# Substitutions in a nanobody against a bacterial HEPN domain-containing protein

The target was a bacterial HEPN domain-containing protein: MLSRKDIKKIAKTRLTDARILLNNKRWDGAVYLCGYAIELGLKCKICEILNWQEYPETRSEFNDYRTFKTHNLDVLLHLSGIESHIKANYLSDWSIVAKWKPEARYEPVGKVRLSDAKEMLKATQKLLKAL

The starting nanobody, numbered sequentially along its chain, was: QVQLQESGGGLVQPGGSLRLSCAASGFTSDDPYMYWVRQAPEKGLEWVSTIFYRDGEKYYKDSVKGRFTVSRDNAKNTLYLQMNSLKPEDAAQYYCARITYDRSSGRFKSYRGQGTQVTVSS

The two are predicted to dock like this:
């Protein structure tokens, strides 16, 4: 189980880390950490809405909550209950982050351009404030 | 003024059925998200089921899937939870809940009613 407080802190830290990586020309890593920060922000929102103190982590903790066992940002946004608000007010920002998957950590280095990383970071910052 | 009122709880034997109702008032028609949660004594709130307004999509806690059915009557502005094959572990205070954008705070709020008690004997 990940506590709601810890999830929120990790999400903020990952955004800070992404900015450092951006400024040091590590753009693939910056984009990856932005997507992870959004995943954590959405999981934190789910906890807030359902009054969960912790989010499930292990297979046994998900046994009764398999709907919530996902890294897909679109699914997490749907389950968060704020999807219509985000898509009405932050559609362009959401479109930028929505393609992120945790498997991105295995992708070849060097495909992400500076402009992609800047765009992802800006969208991530706006979305985390809205969550 | 936003209000949610649950009803239909009671005492039932294992294997029995109950139908919970949630009458909603004071909400705008554009709110997309309603759900059922429950709380057993000395436990936290537990998500049970969600129904989405826009596409009517339904999700269930795995242990209730196939036994519980969430539904909505838009004409009565009422949410239902049909509970079949009830087990002792289903005994809890059941709440309906709704997420609404709170314009005064600029944030989303979850509203829930006072709940209705479901007791399963044994």
């Amino acid at each position: 189980m990940l506590s709601r407080k810890d999830i929120k802190k990790i999400a903020k830290t990952r955004l800070t880390d992404a900015r450092i990586l951006l400024n040091n020309k590590r753009w693939d890593g910056a984009v990856y950490l932005c997507g992870y920060a959004i995943e954590l922000g959405l999981k934190c929102k789910i906890c807030e809405i359902l009054n969960w103190q912790e989010y499930p982590e292990t297979r046994s903790e998900f046994n009764d909550y398999r709907t919530f066992k996902t890294h897909n940002l679109d699914v997490l946004l749907h389950l968060s209950g704020i999807e219509s608000h985000i898509k009405a007010n932050y559609l362009s920002d959401w479109s930028i982050v929505a393609k992120w998957k945790p498997e991105a950590r295995y992708e070849p280095v060097g495909k992400v351009r500076l402009s992609d990383a800047k765009e992802m970071l800006k969208a991530t910052q706006k979305l985390l404030k809205a969550l | 003024q936003v209000q949610l009122q649950e009803s239909g709880g009671g005492l039932v034997q294992p294997g029995g059925s109950l139908r919970l109702s949630c009458a909603a008032s004071g909400f705008t028609s554009d709110d997309p998200y309603m759900y059922w949660v429950r709380q057993a004594p000395e436990k936290g709130l537990e998500w049970v089921s969600t129904i989405f307004y826009r596409d009517g999509e339904k999700y269930y806690k795995d242990s209730v899937k196939g036994r519980f059915t969430v539904s909505r009557d838009n004409a009565k502005n009422t949410l239902y939870l049909q509970m079949n094959s009830l087990k002792p572990e289903d005994a809890a205070q059941y709440y309906c809940a709704r997420i609404t954008y709170d314009r005064s705070s600029g944030r989303f709020k979850s509203y829930r009613g006072q709940g209705t008690q479901v007791t399963v004997s044994s």

Every structure and change in binding described here was predicted by computation rather than measured.

## The CDR3 edge and the tyrosines on target Leu79

The first design made two substitutions in the binder's CDR3, T100G and S110A. Thr100 had no lasting contact with the target, and Ser110 only grazed target Ile49. The design ranked higher than the start and became the baseline. Gly100 and Ala110 behaved much like their predecessors, so the contacts did not explain the gain.

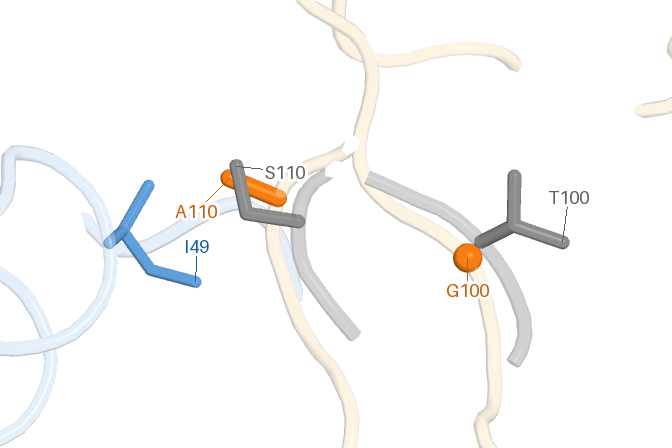
S110A and T100G are shown with target Ile49, with old side chains gray, new ones orange and target residues blue. Dashes in these pictures mark polar contacts in a single prediction; a bond that most other predictions lack is treated as absent in the text.

Next came Y59A and F108Y. The binder's Tyr59 had rested on target Thr67 and Leu79, while Phe108 lay against target Ile82 and His85 and made a backbone hydrogen bond to Lys45. This design ranked far lower, and the model could not place it reliably. Removing the Tyr59 ring seemed the harsher change, though neither was tested alone.

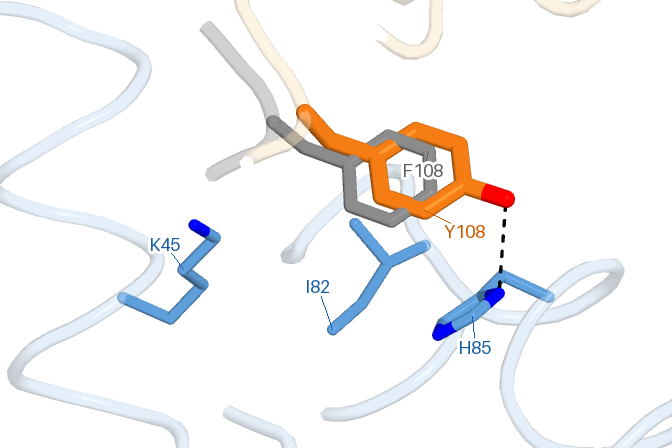
F108Y is shown with target Lys45, Ile82 and His85.

Y33W was paired with R107F. The binder's Tyr33 had touched target Leu79 and Gly81, hydrogen-bonding to the Leu79 backbone, and Arg107 had formed a salt bridge with target Glu48, near Lys45. The pair was expected to reduce affinity sharply. No convincing complex emerged, perhaps because of the bulkier ring, the missing charge, or both.

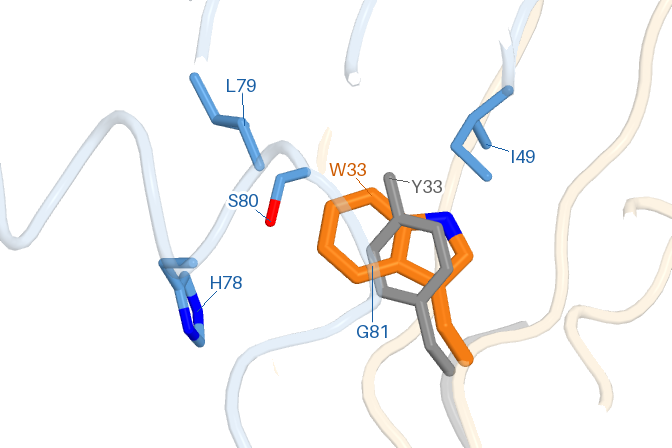
Y33W is shown with target Ile49 and His78 through Gly81.

Another design combined Y33R and F108Y, replacing the binder rings that met target Leu79 and Gly81, and target Ile82 and His85. It underperformed badly in silico and had no dependable binding position. Arginine may have been costly to bury beside the target's leucine, but its effect could not be separated from that of F108Y.

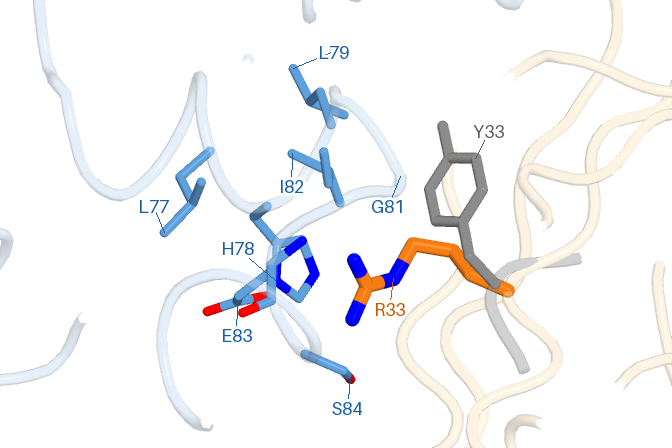
Y33R is shown with target His78, Leu79, Gly81 and their neighbors.

D31E came with Y59G. The binder's Asp31 had touched and hydrogen-bonded to target Ser84, while Tyr59 covered target Thr67 and Leu79. By the model, this design was far less likely to bind, and its placement was uncertain. Both designs lacking the Tyr59 ring had now fared alike, suggesting that its packing mattered.

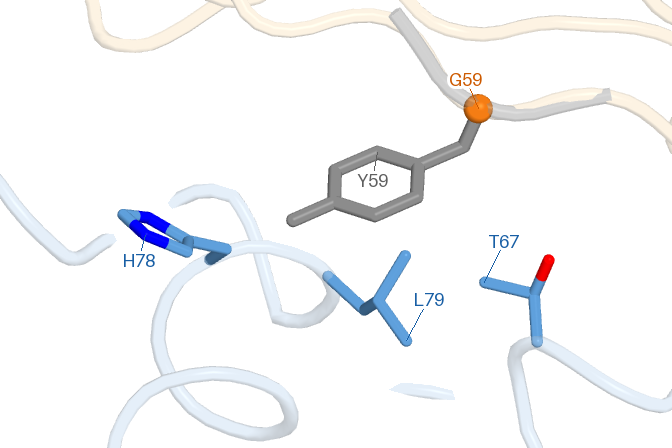
Y59G is laid onto the baseline's pose beside target Thr67, His78 and Leu79.

## CDR1 and CDR2 around target His78

Y33S and F52S exchanged two binder rings for serines. Tyr33 had sat against target Leu79 and Gly81, and Phe52 against target His78. This design ranked far higher and became the baseline.

Ser33 hydrogen-bonded to the backbone of target His78, and Ser52 still touched that histidine. The binder's Tyr35 traded its bond to the target's Ile49 backbone for bonds to the backbones of Leu79 and Gly81, and gained packing against Leu79. Binder Glu57 lost its hydrogen bond to target His78. Together, the smaller side chains probably let Tyr35 settle against this stretch.

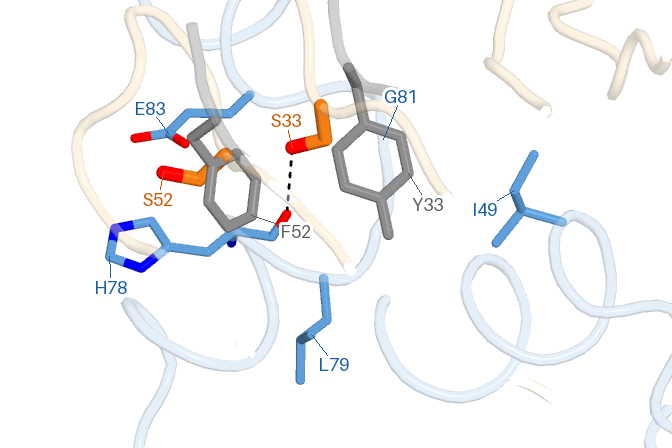
Y33S and F52S are shown with target Ile49, His78, Leu79, Gly81 and Glu83.

From there came S52L and Y53W. The binder's Ser52 had touched target His78, and Tyr53 had leaned on target Glu83 and Ser84. The pair was computed to be unfavorable. Leu52 kept its contact, but Trp53 found no stable partner. Binder Tyr35 and Thr50 lost packing against target Leu79, as did Tyr59 against target Val75, suggesting that extra bulk shifted the surfaces apart.

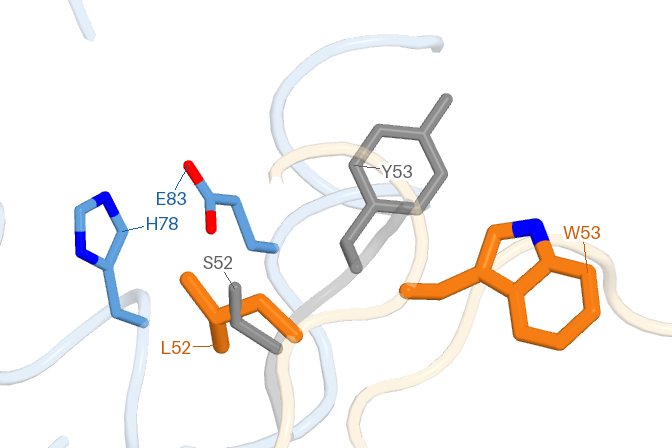
Y53W and S52L are shown near target His78 and Glu83, with the old binder laid onto the new pose.

Y53K and F108S replaced the binder ring on target Glu83 and Ser84 and the one on target Ile82 and His85. The ranking hardly moved, so the baseline stayed. Lys53 made only glancing contact, but Ser108 hydrogen-bonded to target Lys45. Binder Tyr101 reached target His85, and Asp31 gained a backbone hydrogen bond to target Ser84, possibly offsetting the lost packing.

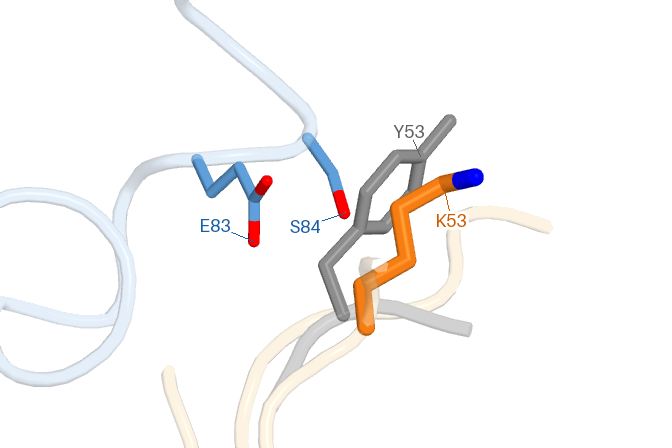
Y53K is shown with target Glu83 and Ser84.

S52L was then combined with E57Q, at two binder positions that both touched target His78. The design was expected to reduce affinity greatly. Leu52 stayed on the histidine while Gln57 lost steady contact. Binder Thr50 came off target Leu79, and Tyr59 lost packing against target Val75 and His78. Both leucine designs had loosened the same patch, hinting that this branched side chain fitted poorly.

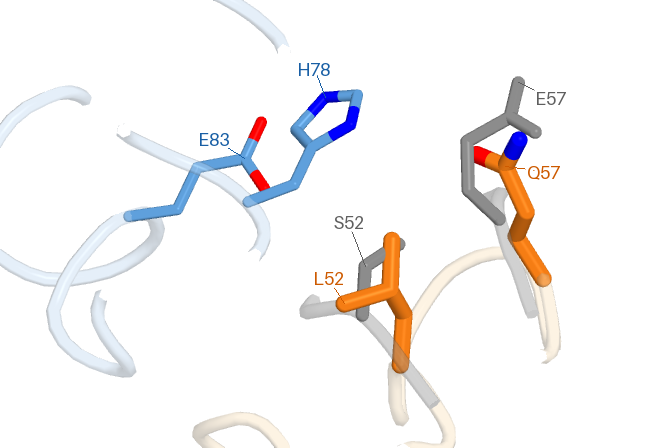
S52L and E57Q are shown with target His78 and Glu83.

## The hydrophobic patch around target Ile49 and Leu79

Y35I arrived with S52F. The binder's Tyr35 had contacted target Ile49, Leu50, Leu79 and Gly81, bonding to the backbones of the last two, and Ser52 had met target His78. The design ranked far lower, with no reliable complex. Isoleucine could not supply those hydrogen bonds, and restoring Phe52 may have undone the fit that the serines allowed.

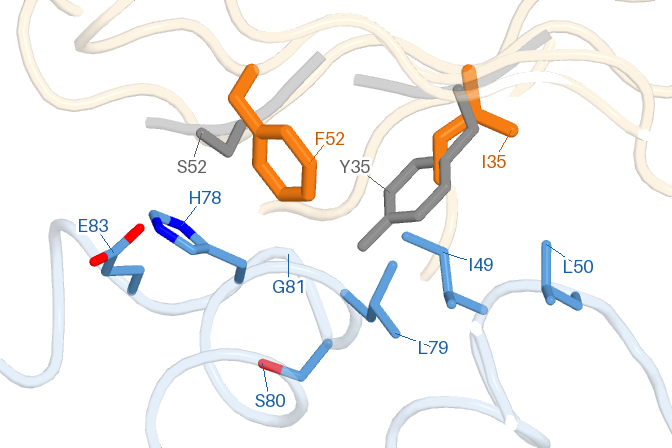
Y35I and S52F are shown with target Ile49, Leu50 and His78 through Gly81.

Y35R and F108Y changed that same binder tyrosine, along with the phenylalanine on target Ile82 and His85. In silico, the design performed about as well as the baseline, which was kept. Arg35 lay against target Ile49 and bonded to its backbone, Tyr108 hydrogen-bonded to target His85, and binder Tyr60 gained a backbone bond to target Thr67. These bonds may have compensated for those lost with Tyr35.

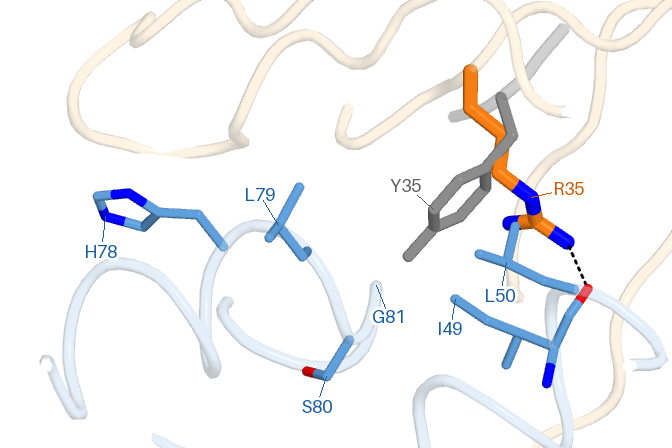
Y35R is shown with target Ile49, Leu50 and His78 through Gly81.

Y53F and Y59G followed. The binder's Tyr53 had touched target Glu83 and Ser84, while Tyr59 by now spanned target Thr67, Val75, His78 and Leu79, hydrogen-bonding to the histidine. The pair was computed to be highly unfavorable, and no clear binding position remained. Since Y53F removed only a hydroxyl, suspicion again fell on the loss of Tyr59.

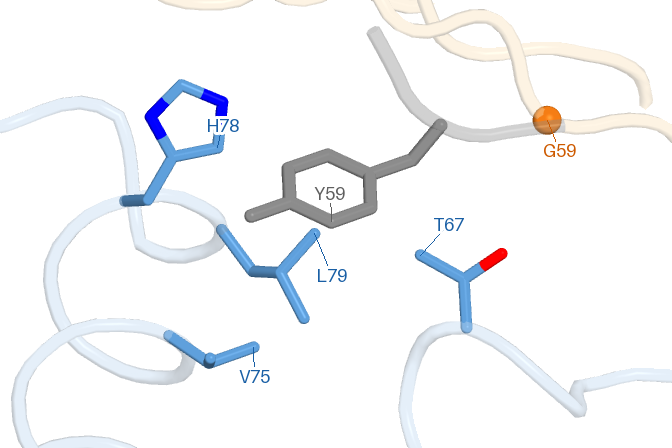
Y59G is shown with target Thr67, Val75, His78 and Leu79.

The next design carried T50H and Y53I. The binder's Thr50 had nestled against target Leu79, and Tyr53 against target Glu83 and Ser84. The model judged it much less likely to bind and could not settle on a complex. Histidine may have been too large for the threonine's space, although Y53I could have contributed.

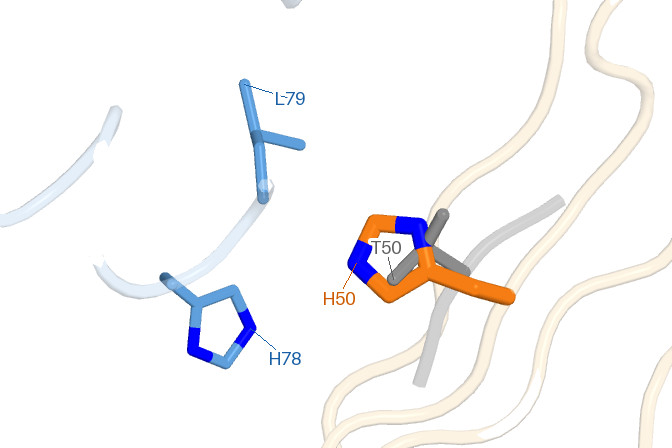
T50H is shown with target His78 and Leu79.

## The rim at target Glu83 to His85

Y53G and I99G removed two binder side chains. Tyr53 had rested on target Glu83 and Ser84, and Ile99 on target Ile49, Gly81 and Ile82. The pair was expected to enhance affinity, and this design became the baseline.

Gly99 only brushed target Ile49 and Gly81, but the Gly53 backbone hydrogen-bonded to target Glu83. Binder Tyr101 reached target His85, and Asp55 bonded to target His78, though it also approached the like charge of Glu83. The glycines may have given the loops room and flexibility to fit more closely.

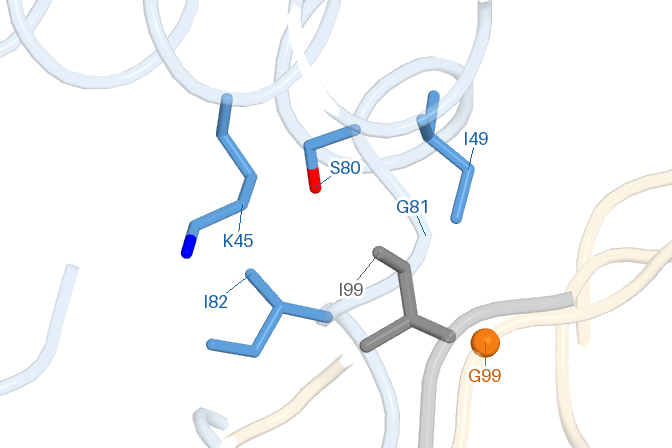
I99G is shown with target Lys45, Ile49 and Ser80 through Ile82.

P32Y was tried with E57T. The binder's Pro32 had skimmed target Ser84, and Glu57 had lain against target His78. Predicted affinity was essentially unchanged, and the baseline stayed. Tyr32 packed against target Ser84 and binder Phe108 reached target Ile49, while Thr57 scarcely met the histidine. Small gains and losses may have canceled.

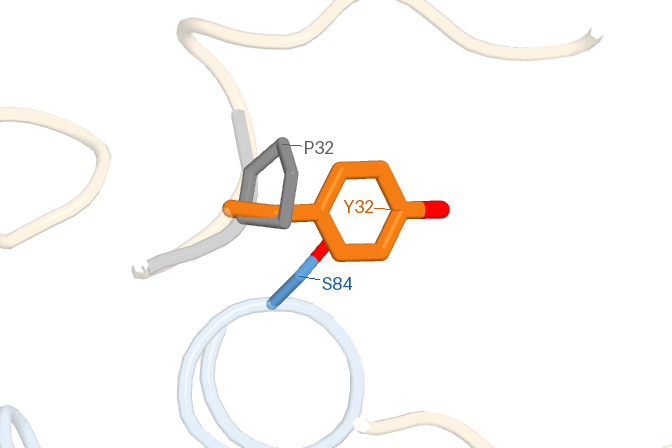
P32Y is shown with target Ser84.

D30S accompanied E57T in another design, changing the binder aspartate that grazed target Ser84 and the glutamate on target His78. It ranked about level with the baseline and was not carried forward. Ser30 had no lasting contact, Thr57 barely reached the histidine, and binder Asp31 gained a backbone bond to target Ser84. Neither replaced acid appeared essential.

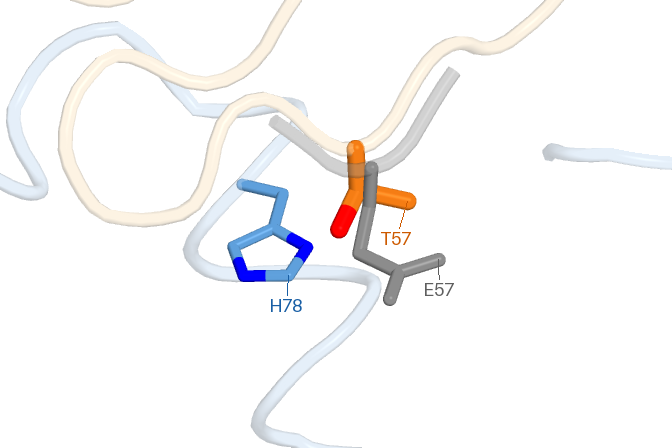
E57T is shown with target His78.

## The binder side chains facing target Leu79

Y35H and Y101L replaced two binder tyrosines. Tyr35 had bridged target Ile49, Leu50, Leu79 and Gly81, and Tyr101 had touched target His85. The design underperformed in silico. His35 kept most of the packing but lost the bonds to the target backbone, and Leu101 had no steady partner. Histidine was perhaps too short to make those bonds, though either substitution could have mattered.

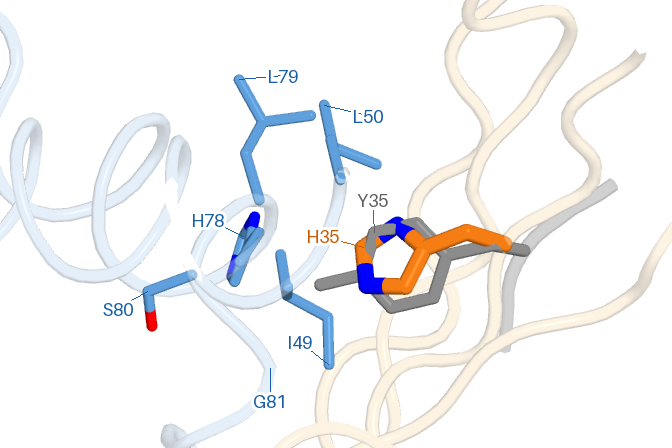
Y35H is shown with target Ile49, Leu50 and His78 through Gly81.

T50N was paired with K109A. The binder's Thr50 had packed against target Leu79, whereas Lys109 had no stable target contact. The design ranked far below the baseline. Asn50 only brushed target His78 and Leu79, Ala109 remained unengaged, and binder Asp31 gained a backbone bond to target Ser84. The likelier cause was asparagine, which lacks threonine's methyl group for packing against leucine.

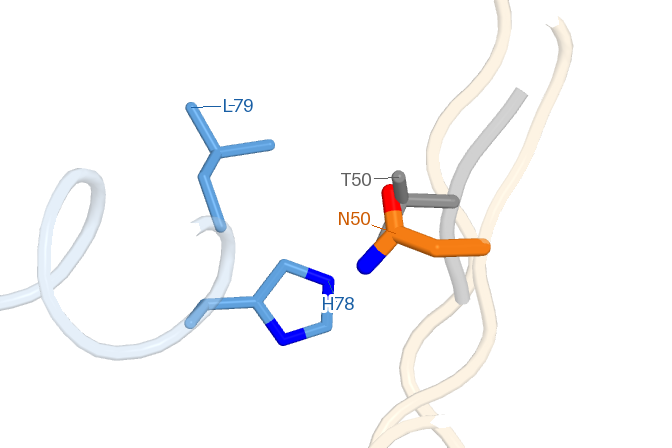
T50N is shown with target His78 and Leu79.

## The whole interface

The best design carried Y33S, F52S, Y53G, I99G, T100G and S110A. It ranked far higher than the start, with a confidently predicted interface.

Its sequence was: QVQLQESGGGLVQPGGSLRLSCAASGFTSDDPSMYWVRQAPEKGLEWVSTISGRDGEKYYKDSVKGRFTVSRDNAKNTLYLQMNSLKPEDAAQYYCARGGYDRSSGRFKAYRGQGTQVTVSS

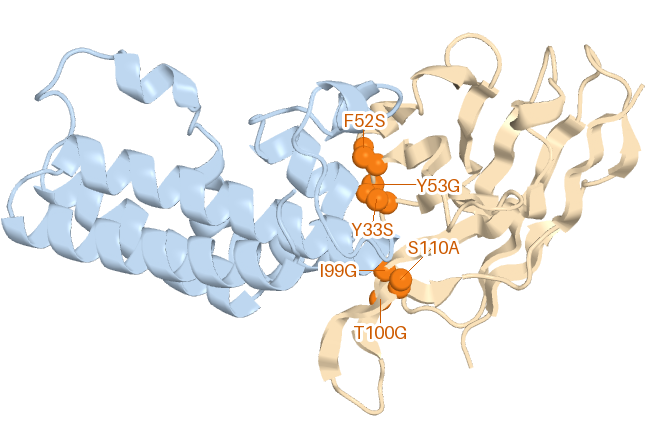
The final complex is shown with the target pale blue, the binder pale orange and side chains that differ from the start as orange spheres.

So what did this target want? The predictions favored binder Tyr35, Thr50 and Tyr59 gathered around target Leu79, with the tyrosines supplying both packing and hydrogen bonds. They also favored small residues nearby: serines at binder positions 33 and 52 and glycines at 53 and 99, each gain belonging to a pair.

In the binder's framework, Trp47 covered target Leu50, Tyr65, Thr67 and Phe68, while Lys61, Asp62 and Ser63 bonded to target Asp64. These were never varied, so their importance was inferred from contacts alone. Binder positions 30, 32, 57 and 108 tolerated change in some pairings.

The predictions argued against stripping the ring from binder Tyr59, replacing Thr50 with a larger polar residue, or putting bulk at positions 33 and 52. At position 35, designs with isoleucine or histidine fell behind, while arginine held level alongside F108Y, suggesting a preference for a long side chain able to hydrogen-bond to the target's backbone.